# Changing an antibody at its interface with CheW

A proline flanked by a leucine and an isoleucine marks a loop on CheW, a chemotaxis coupling protein, here from Spirochaetales. Our antibody Fv covers this loop and the strands nearby.

Target sequence: MAEQYLTFDIQNERYGILVSQVEVVLEMLPITRVPNSAPSILGVINHRGSVVPVLDLRPIFGITVQDTIMGTSIIIAEMKYANEEVPLGILADQVYEVISIPDEDIEAQPSIGKTIKESFISGIAKVQDQFVILFSLERILNVILKDQLILK

Starting design: VH: QVQLVQSGAEVRKPGASVTVSCKTSGYDLEKYIMVWVRQAPGQGLEWMGVIIPQYGREYFAQKFKGRVTLTRDTSTSTVFMELSSLRSDDTAIYYCARLYGDDDDYSNQNGMDFWGQGTLVTVSS VL: DIVMTQSPLSLPVTPGEAASISCRSSQSVVDYYGYNYLDWYLQKPGQSPQLLIYLASNQFTGVPHRFSGSGSGTEFTLKISRVEAEDVGVYYCMQNLTVTTFGQGTKVEIK

Predicted structure:
């Protein structure tokens, strides 16, 4: 079986998330800053009558953010937490086409190297001579966002 | 017709607590952020913290951490600010303010577009 | 914390003339995407503050066109092209890139 993935770049690496979790991709827009939030939480936006947290994953990945303009898009995704739909924005440098990745082409992430980034990886696939790192949005919520944005 | 109506002036002694309410109307409280700002007599504006009423999540300026609590009651469209362990230098006018936004799929969310009328809190022995 | 420094702190004006208020930040208030997180507010005597300009140069709805904002990075200016008597009060710049901070205020009054 094959699942469909939205692919995007963060700092020279190609990532993918299940397209079924993607609501929309927005062009970059001003973000309402939330002081004293975790480094990866840039702030919030109002989207379709909801306050949606926006993540910049680059600080977690140990990427130094020195440029004034780093992302071009916000990927709005939805996932379940505590039986509720939780919207989430993810900054991306470039968003690409949706691709199909067969399950047999997905290799599990080794448990070696217990960085925070590796905690979010659900698999790695090779597509047309390029590696695509597949994220688990649920792991992001369970590890990073639980105490910062989720109320219950 | 957005309105933010704050509770009346308060007088407290040092060491006590005070709660200021901010009742909103003309918009959905859960769709915006509420900011708290204070102004000591004859002084400028000082940011205290924010609450995101949709989630009940609060964030504070470091100097107030541990002394301030922000809550909301969405059924009455009201936000509350409690400041504890009051000192004389907490004498100020306390404002609630809404961060700007709308209900569309984009928003310029950078600006406190509607403010409450302010609540004077006087701390004296 | 980012320190916001306004100049002048007191600005006597003649109605009908232009006025200009400067705001400097101790660090850049531009985010990674090029947005300047700098607002201007007016507090008229005995009133709550009111938003004039957001994101350095965007005029808030209903604000008279004589108010304009400009600048980028660490240097910002609010201009009033033709001052009116109702424009008296204290003007504040505010950054919201990190831990919101306000300038000291500029008191504008009729001379």
């Amino acid at each position: 079986m094959a699942e469909q993935y939205l692919t995007f770049d963060i700092q020279n690496e190609r990532y993918g998330i299940l397209v079924s979790q993607v609501e929309v991709v927005l062009e970059m827009l001003p973000i309402t800053r939330v002081p004293n939030s975790a480094p990866s939480i840039l702030g919030v936006i109002n989207h379709r009558g909801s306050v949606v947290p926006v993540l910049d994953l680059r600080p977690i990945f140990g990427i130094t953010v020195q440029d004034t303009i780093m992302g071009t898009s916000i990927i709005i995704a939805e996932m379940k937490y505590a039986n509720e739909e939780v919207p989430l924005g993810i900054l991306a440098d470039q968003v690409y086409e949706v691709i199909s990745i067969p399950d047999e082409d997905i290799e599990a992430q080794p448990s070696i190297g217990k960085t925070i980034k590796e905690s979010f990886i659900s698999g790695i696939a090779k597509v047309q001579d390029q590696f695509v790192i597949l994220f688990s949005l649920e792991r992001i919520l369970n590890v990073i966002l639980k105490d910062q944005l989720i109320l219950k | 017709q957005v309105q933010l109506v704050q509770s009346g002036a308060e007088v407290r002694k040092p060491g006590a607590s005070v709660t200021v309410s901010c009742k909103t109307s003309g918009y959905d409280l859960e769709k915006y952020i509420m900011v708290w700002v204070r102004q000591a007599p004859g002084q400028g504006l000082e940011w205290m913290g924010v609450i995101i009423p949709q989630y009940g999540r609060e964030y504070f300026a470091q100097k107030f951490k541990g002394r301030v609590t922000l809550t909301r009651d969405t059924s009455t469209s009201t936000v509350f600010m409690e400041l504890s362990s009051l000192r004389s230098d907490d004498t100020a006018i306390y404002y609630c303010a809404r961060l700007y936004g709308d209900d569309d799929d984009y928003s310029n969310q950078n600006g406190m577009d509607f403010w409450g009328q302010g609540t004077l809190v006087t701390v004296s022995s | 914390d980012i320190v916001m420094t306004q100049s002048p702190l007191s600005l006597p004006v003649t109605p009908g003339e232009a006025a200009s208020i400067s705001c400097r930040s101790s660090q850049s208030v531009v985010d990674y995407y090029g947005y300047n997180y700098l607002d201007w507010y007016l507090q008229k005597p005995g009133q709550s503050p009111q938003l004039l300009i957001y994101l350095a140069s965007n005029q808030f709805t209903g604000v008279p066109h004589r108010f304009s904002g400009s600048g980028s990075g660490t240097e910002f200016t609010l201009k009033i092209s033709r001052v009116e008597a109702e424009d008296v009060g204290v003007y504040y710049c505010m950054q919201n890139l990190t831990v919101t901070t306000f300038g000291q205020g500029t008191k504008v009054e009729i001379k």

Nothing here is measured: structures are predicted, and every judgment of binding is inferred from them. Numbering runs sequentially along each chain, not by an antibody scheme. Each mutant is built from, and compared with, the best design so far.

## Heavy-chain lysine 31 to serine

This CDR-H1 mutant outperforms the starting design in silico. Like lysine, serine lies against the target's Gly49 and makes a backbone hydrogen bond to Asn46, but it adds a bond to the Gly49 backbone. A short hydroxyl side chain seems to suit this close approach. Ser31 is carried forward.

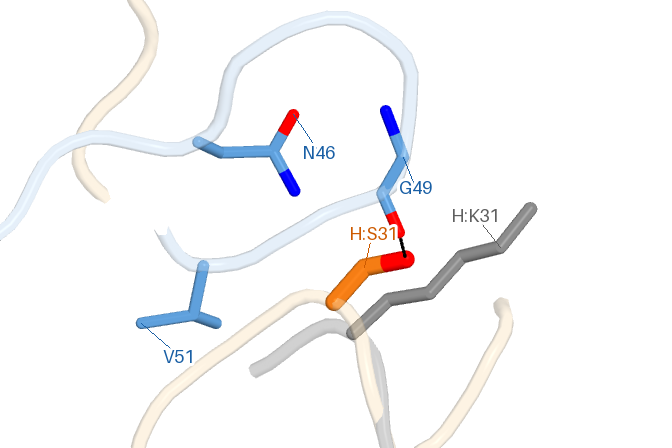
Heavy-chain lysine 31 to serine near Asn46, Gly49 and Val51, with the old side chain gray, the new one orange and target residues blue. Only one of the repeated predictions is pictured each time, with dashes for its possible hydrogen bonds; some don't hold up in repeat predictions, and the text doesn't count them.

## Light-chain tyrosine 35 to asparagine and leucine 55 to isoleucine

By the score, this pair is far inferior and is dropped. Tyr35 in CDR-L1 covers the target's Leu29 and Pro30, while Leu55 in CDR-L2 also meets Pro30. Neither replacement holds a contact, and light-chain Asp31 loses its salt bridge to the target's Arg33. Uncovering the nonpolar proline is probably costly, though either change could be responsible.

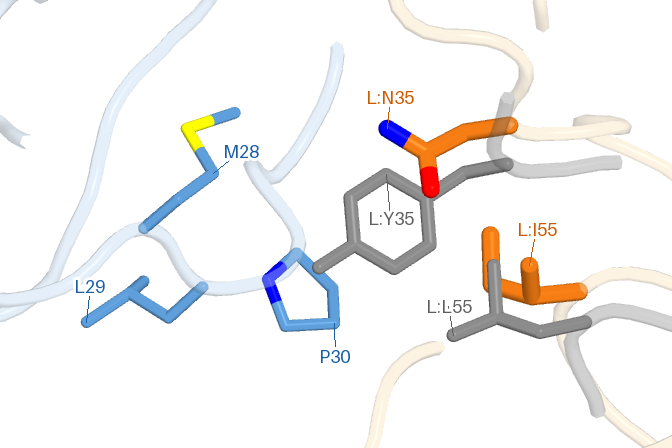
Light-chain tyrosine 35 to asparagine and leucine 55 to isoleucine, beside target Met28, Leu29 and Pro30.

## Heavy-chain aspartate 102 to alanine

The mutant is superior by the score, and we keep it. In CDR-H3, aspartate only grazes the target's Asn46. Alanine forms a backbone-to-backbone hydrogen bond with it and rests against Leu29 and Pro30. Removing a charge beside these nonpolar residues likely lets the loop settle closer.

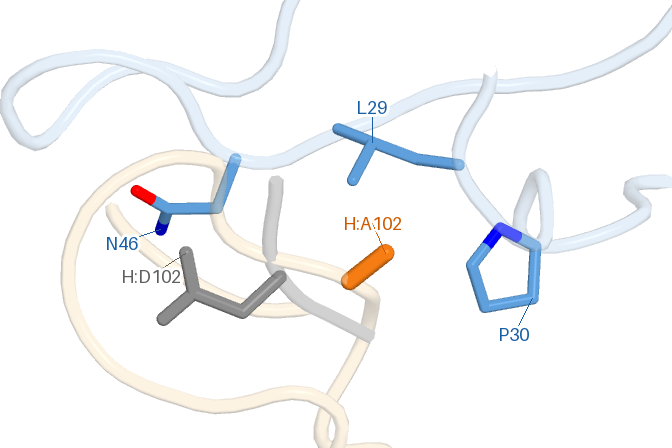
Heavy-chain aspartate 102 to alanine, with target Leu29, Pro30 and Asn46.

## Heavy-chain serine 31 to aspartate, tyrosine 55 to tryptophan and aspartate 103 to lysine

Together these underperform by a wide margin in silico and are discarded. Asp31 lacks serine's hydrogen bond to the target's Gly49. In CDR-H2, Trp55 still touches Val51 but loses tyrosine's bond to its backbone and trades Ile150 for Pro53. Lys103 meets Asn46 as aspartate does, despite the reversed charge. The blame cannot be divided.

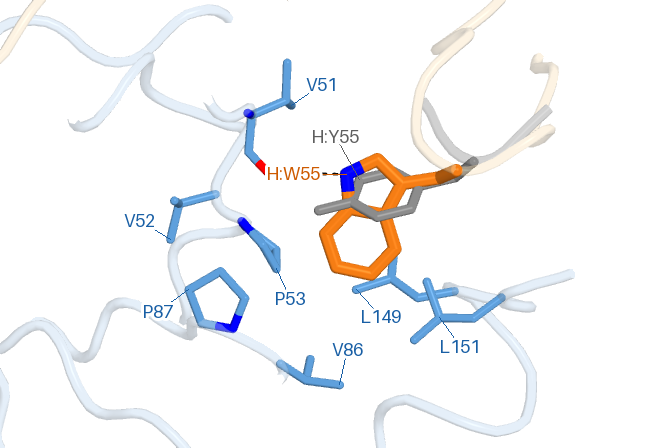
Heavy-chain tyrosine 55 to tryptophan, near target Val51, Pro53, Leu149 and Leu151.

## Heavy-chain tyrosine 55 to glycine

Glycine proves inferior by the score, so tyrosine stays. The ring lies across the target's Val51, Leu149 and Ile150, whereas glycine merely brushes Lys152. The hydrogen bond to Val51 goes too. This hydrophobic patch appears to need a side chain covering it.

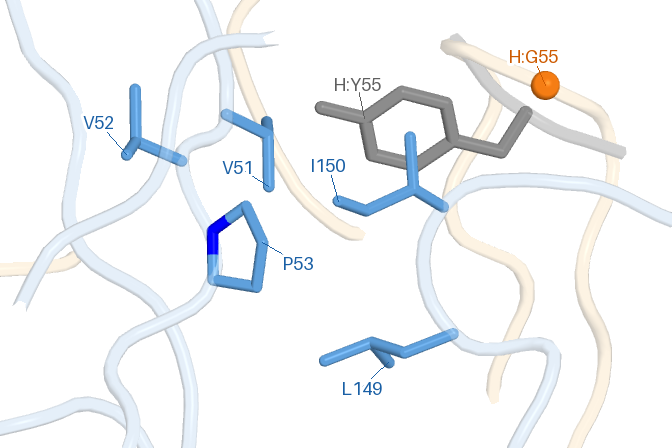
Heavy-chain tyrosine 55 to glycine, facing target Val51, Leu149 and Ile150.

## Heavy-chain glutamine 54 to valine and light-chain tyrosine 33 to valine

This mutant underperforms in silico and is set aside. Gln54 in CDR-H2 hydrogen-bonds to the target's Val51 backbone, which a valine side chain cannot do. Tyr33 in CDR-L1 spans Met28, Ile69, Thr72 and Leu91 and bonds to Arg58; valine retains only Met28. Both sites plausibly need more reach.

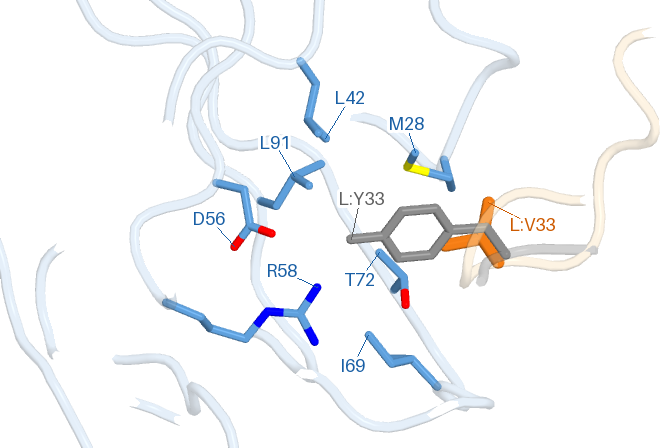
Light-chain tyrosine 33 to valine, among target Met28, Arg58, Ile69, Thr72 and Leu91.

## Heavy-chain aspartate 104 to isoleucine

The result is about level by the score, and aspartate remains. It touches the target's Leu26 and hydrogen-bonds to His47, while isoleucine only skims these and Leu29. That CDR-H3 bond seems to contribute little, unless small gains elsewhere offset its loss.

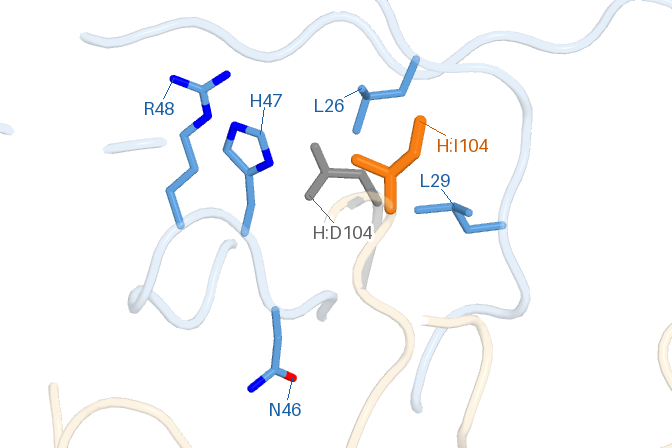
Heavy-chain aspartate 104 to isoleucine, near target Leu26, Leu29 and His47.

## Heavy-chain tyrosine 55 to serine, glutamate 58 to arginine and tyrosine 59 to histidine

In silico, this CDR-H2 mutant underperforms, and none of it is kept. Ser55 leaves the target's Val51 patch, echoing glycine. Arg58 forfeits glutamate's salt bridge to Lys152. His59 gains a hydrogen bond to the Pro35 backbone but gives up Val34 and Leu149. Lost nonpolar cover and lost charge pairing may both matter.

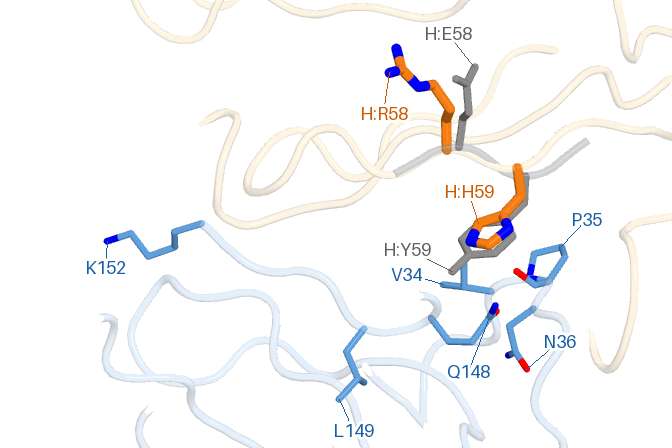
Heavy-chain glutamate 58 to arginine and tyrosine 59 to histidine, with target Val34, Pro35, Leu149 and Lys152.

## Heavy-chain glycine 101 to leucine and glutamine 109 to glutamate

The pair outperforms the best design so far in silico, and both changes are adopted. Gly101 hardly reaches the target's Thr32, but leucine fits against Thr32, Val44, Ile45, Asn46 and Val51, apparently filling a largely nonpolar hollow. Position 109, also in CDR-H3, has no lasting contact before or after. Leucine is the likelier cause, though it is never tested alone.

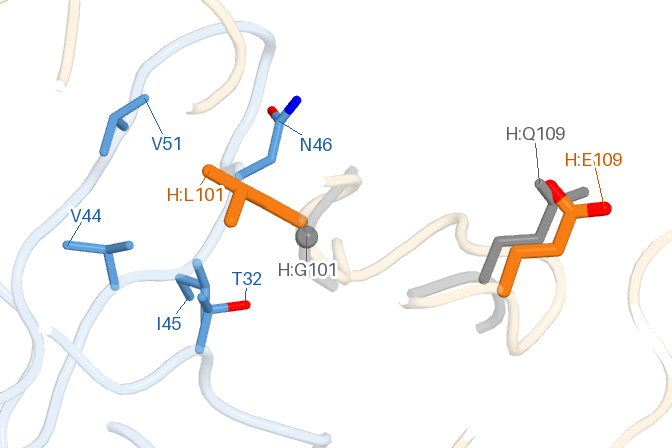
Heavy-chain glycine 101 to leucine and glutamine 109 to glutamate, with target Thr32, Val44, Ile45, Asn46 and Val51.

## Heavy-chain tyrosine 106 to serine and light-chain tyrosine 32 to asparagine

The score is essentially unchanged, so both tyrosines stay. Neither residue at CDR-H3 position 106 engages the target steadily. In CDR-L1, Asn32 exchanges tyrosine's contact with Val65 for glancing ones along the target loop from Val65 to Ile69. Neither ring looks essential.

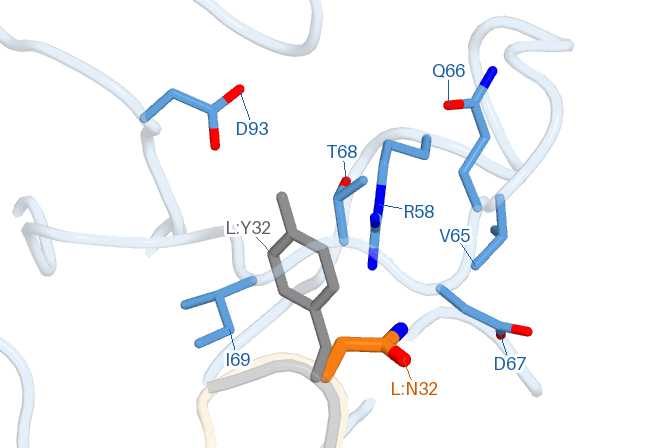
Light-chain tyrosine 32 to asparagine, beside the target loop from Val65 to Ile69.

## Heavy-chain serine 31 to aspartate and light-chain asparagine 96 to aspartate

This combination is inferior by the score and is not retained. Asp31 again loses the hydrogen bond to the target's Gly49 backbone, perhaps because a carboxylate cannot donate one. Asp96 in CDR-L3, like asparagine, only grazes Arg33 and forms no salt bridge. Suspicion falls on position 31, without proof.

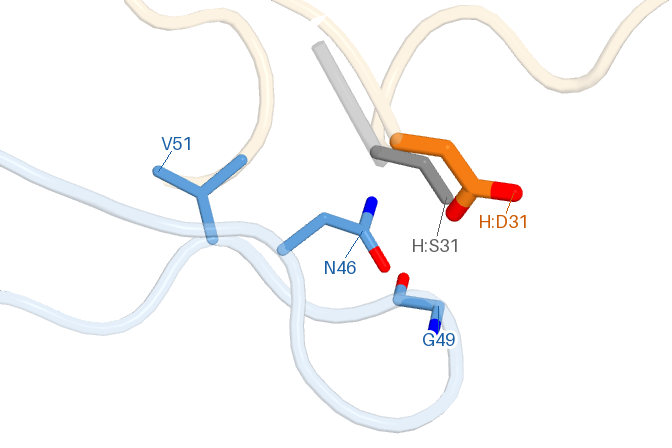
Heavy-chain serine 31 to aspartate, near target Asn46, Gly49 and Val51.

## Heavy-chain tyrosine 32 to leucine and leucine 101 to arginine, with light-chain tyrosine 35 to aspartate

The mutant underperforms heavily in silico and is rejected. Arg101 abandons leucine's hollow, barely reaching the target's Asn46. Asp35 loses Leu29, Pro30 and a hydrogen bond to the Met28 backbone. Leu32 in CDR-H1 sheds only faint contacts, but neighboring Ser31 lets go of Asn46 and Gly49. Charges at two nonpolar sites probably unsettle the wider interface.

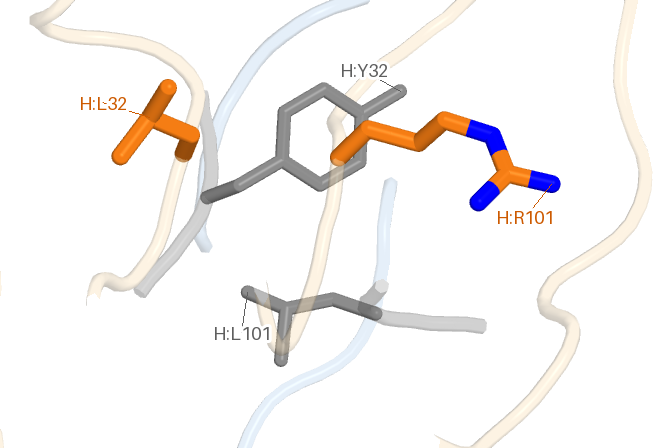
Heavy-chain tyrosine 32 to leucine and leucine 101 to arginine, with the old binder overlaid on the new pose and no target residue near enough to draw.

## Heavy-chain glycine 56 to proline, arginine 57 to lysine and aspartate 104 to asparagine

These roughly tie with the best design so far in silico and are left behind. Position 56 in CDR-H2 makes no stable contact either way. Lys57 loses arginine's hydrogen bond to the target's Gln148 backbone and only brushes Leu149. Asn104 keeps Leu26 but drops the bond to His47. Both bonds seem dispensable.

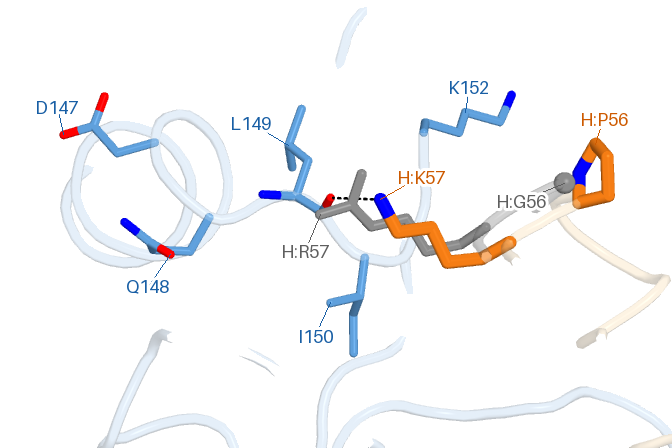
Heavy-chain glycine 56 to proline and arginine 57 to lysine, near target Gln148 and Leu149.

## Heavy-chain tyrosine 55 to phenylalanine and aspartate 104 to alanine, with light-chain tyrosine 35 to phenylalanine

By the score this mutant is superior, and all three changes are kept. Phe55 covers the target's Val51, Ile150 and Leu151, while Phe35 covers Met28, Leu29 and Pro30. Ala104 still touches Leu26. The old hydrogen bonds to Val51, Met28 and His47 all disappear. Burying fewer polar groups may compensate, but no single change can claim the gain.

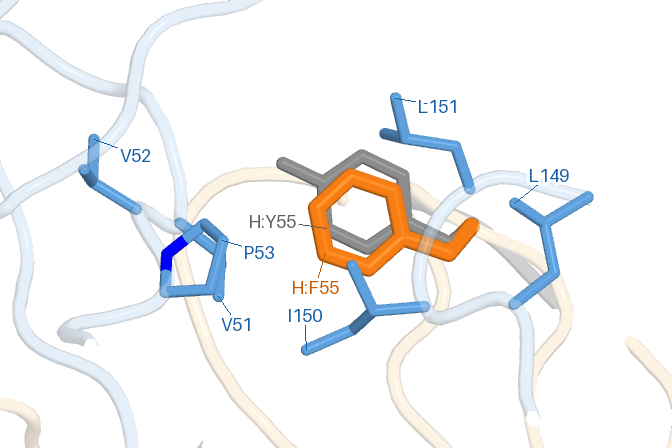
Heavy-chain tyrosine 55 to phenylalanine, against target Val51, Leu149, Ile150 and Leu151.

## What CheW wants from a binder

That last mutant is the best overall. It far outperforms the starting design in silico, and its interface is predicted with confidence.

Final design: VH: QVQLVQSGAEVRKPGASVTVSCKTSGYDLESYIMVWVRQAPGQGLEWMGVIIPQFGREYFAQKFKGRVTLTRDTSTSTVFMELSSLRSDDTAIYYCARLYLADADYSNENGMDFWGQGTLVTVSS VL: DIVMTQSPLSLPVTPGEAASISCRSSQSVVDYYGFNYLDWYLQKPGQSPQLLIYLASNQFTGVPHRFSGSGSGTEFTLKISRVEAEDVGVYYCMQNLTVTTFGQGTKVEIK

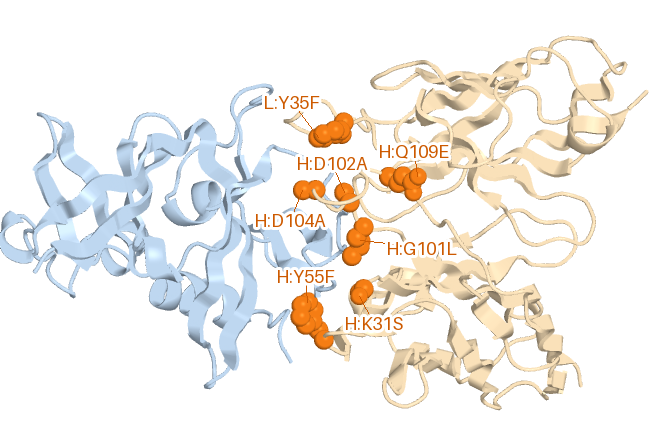
The final complex, with the target pale blue, the binder pale orange and side chains that differ from the start as orange spheres.

The predictions favor nonpolar cover in three places. The target's Met28 to Pro30 stretch takes an aromatic ring at light-chain 35, supported by light-chain Leu55 and heavy-chain Ala102. The hollow by Thr32, Val44 and Ile45 takes leucine at heavy-chain 101. The patch around Val51 and Ile150 takes phenylalanine or tyrosine at heavy-chain 55.

Around these, the favored designs hydrogen-bond to the target backbone through heavy-chain Ser31, Gln54 and Ala102. They also retain light-chain Tyr33 over Met28 and Leu91, and light-chain Asp31 paired with Arg33. Heavy-chain 56, 57, 104 and 106 and light-chain 32 appear tolerant.

The predictions argue against tiny residues at heavy-chain 55 and aspartate at heavy-chain 102. With less certainty, since these changes come only in groups, they also disfavor charge at heavy-chain 31 or 101 and short polar side chains at light-chain 35.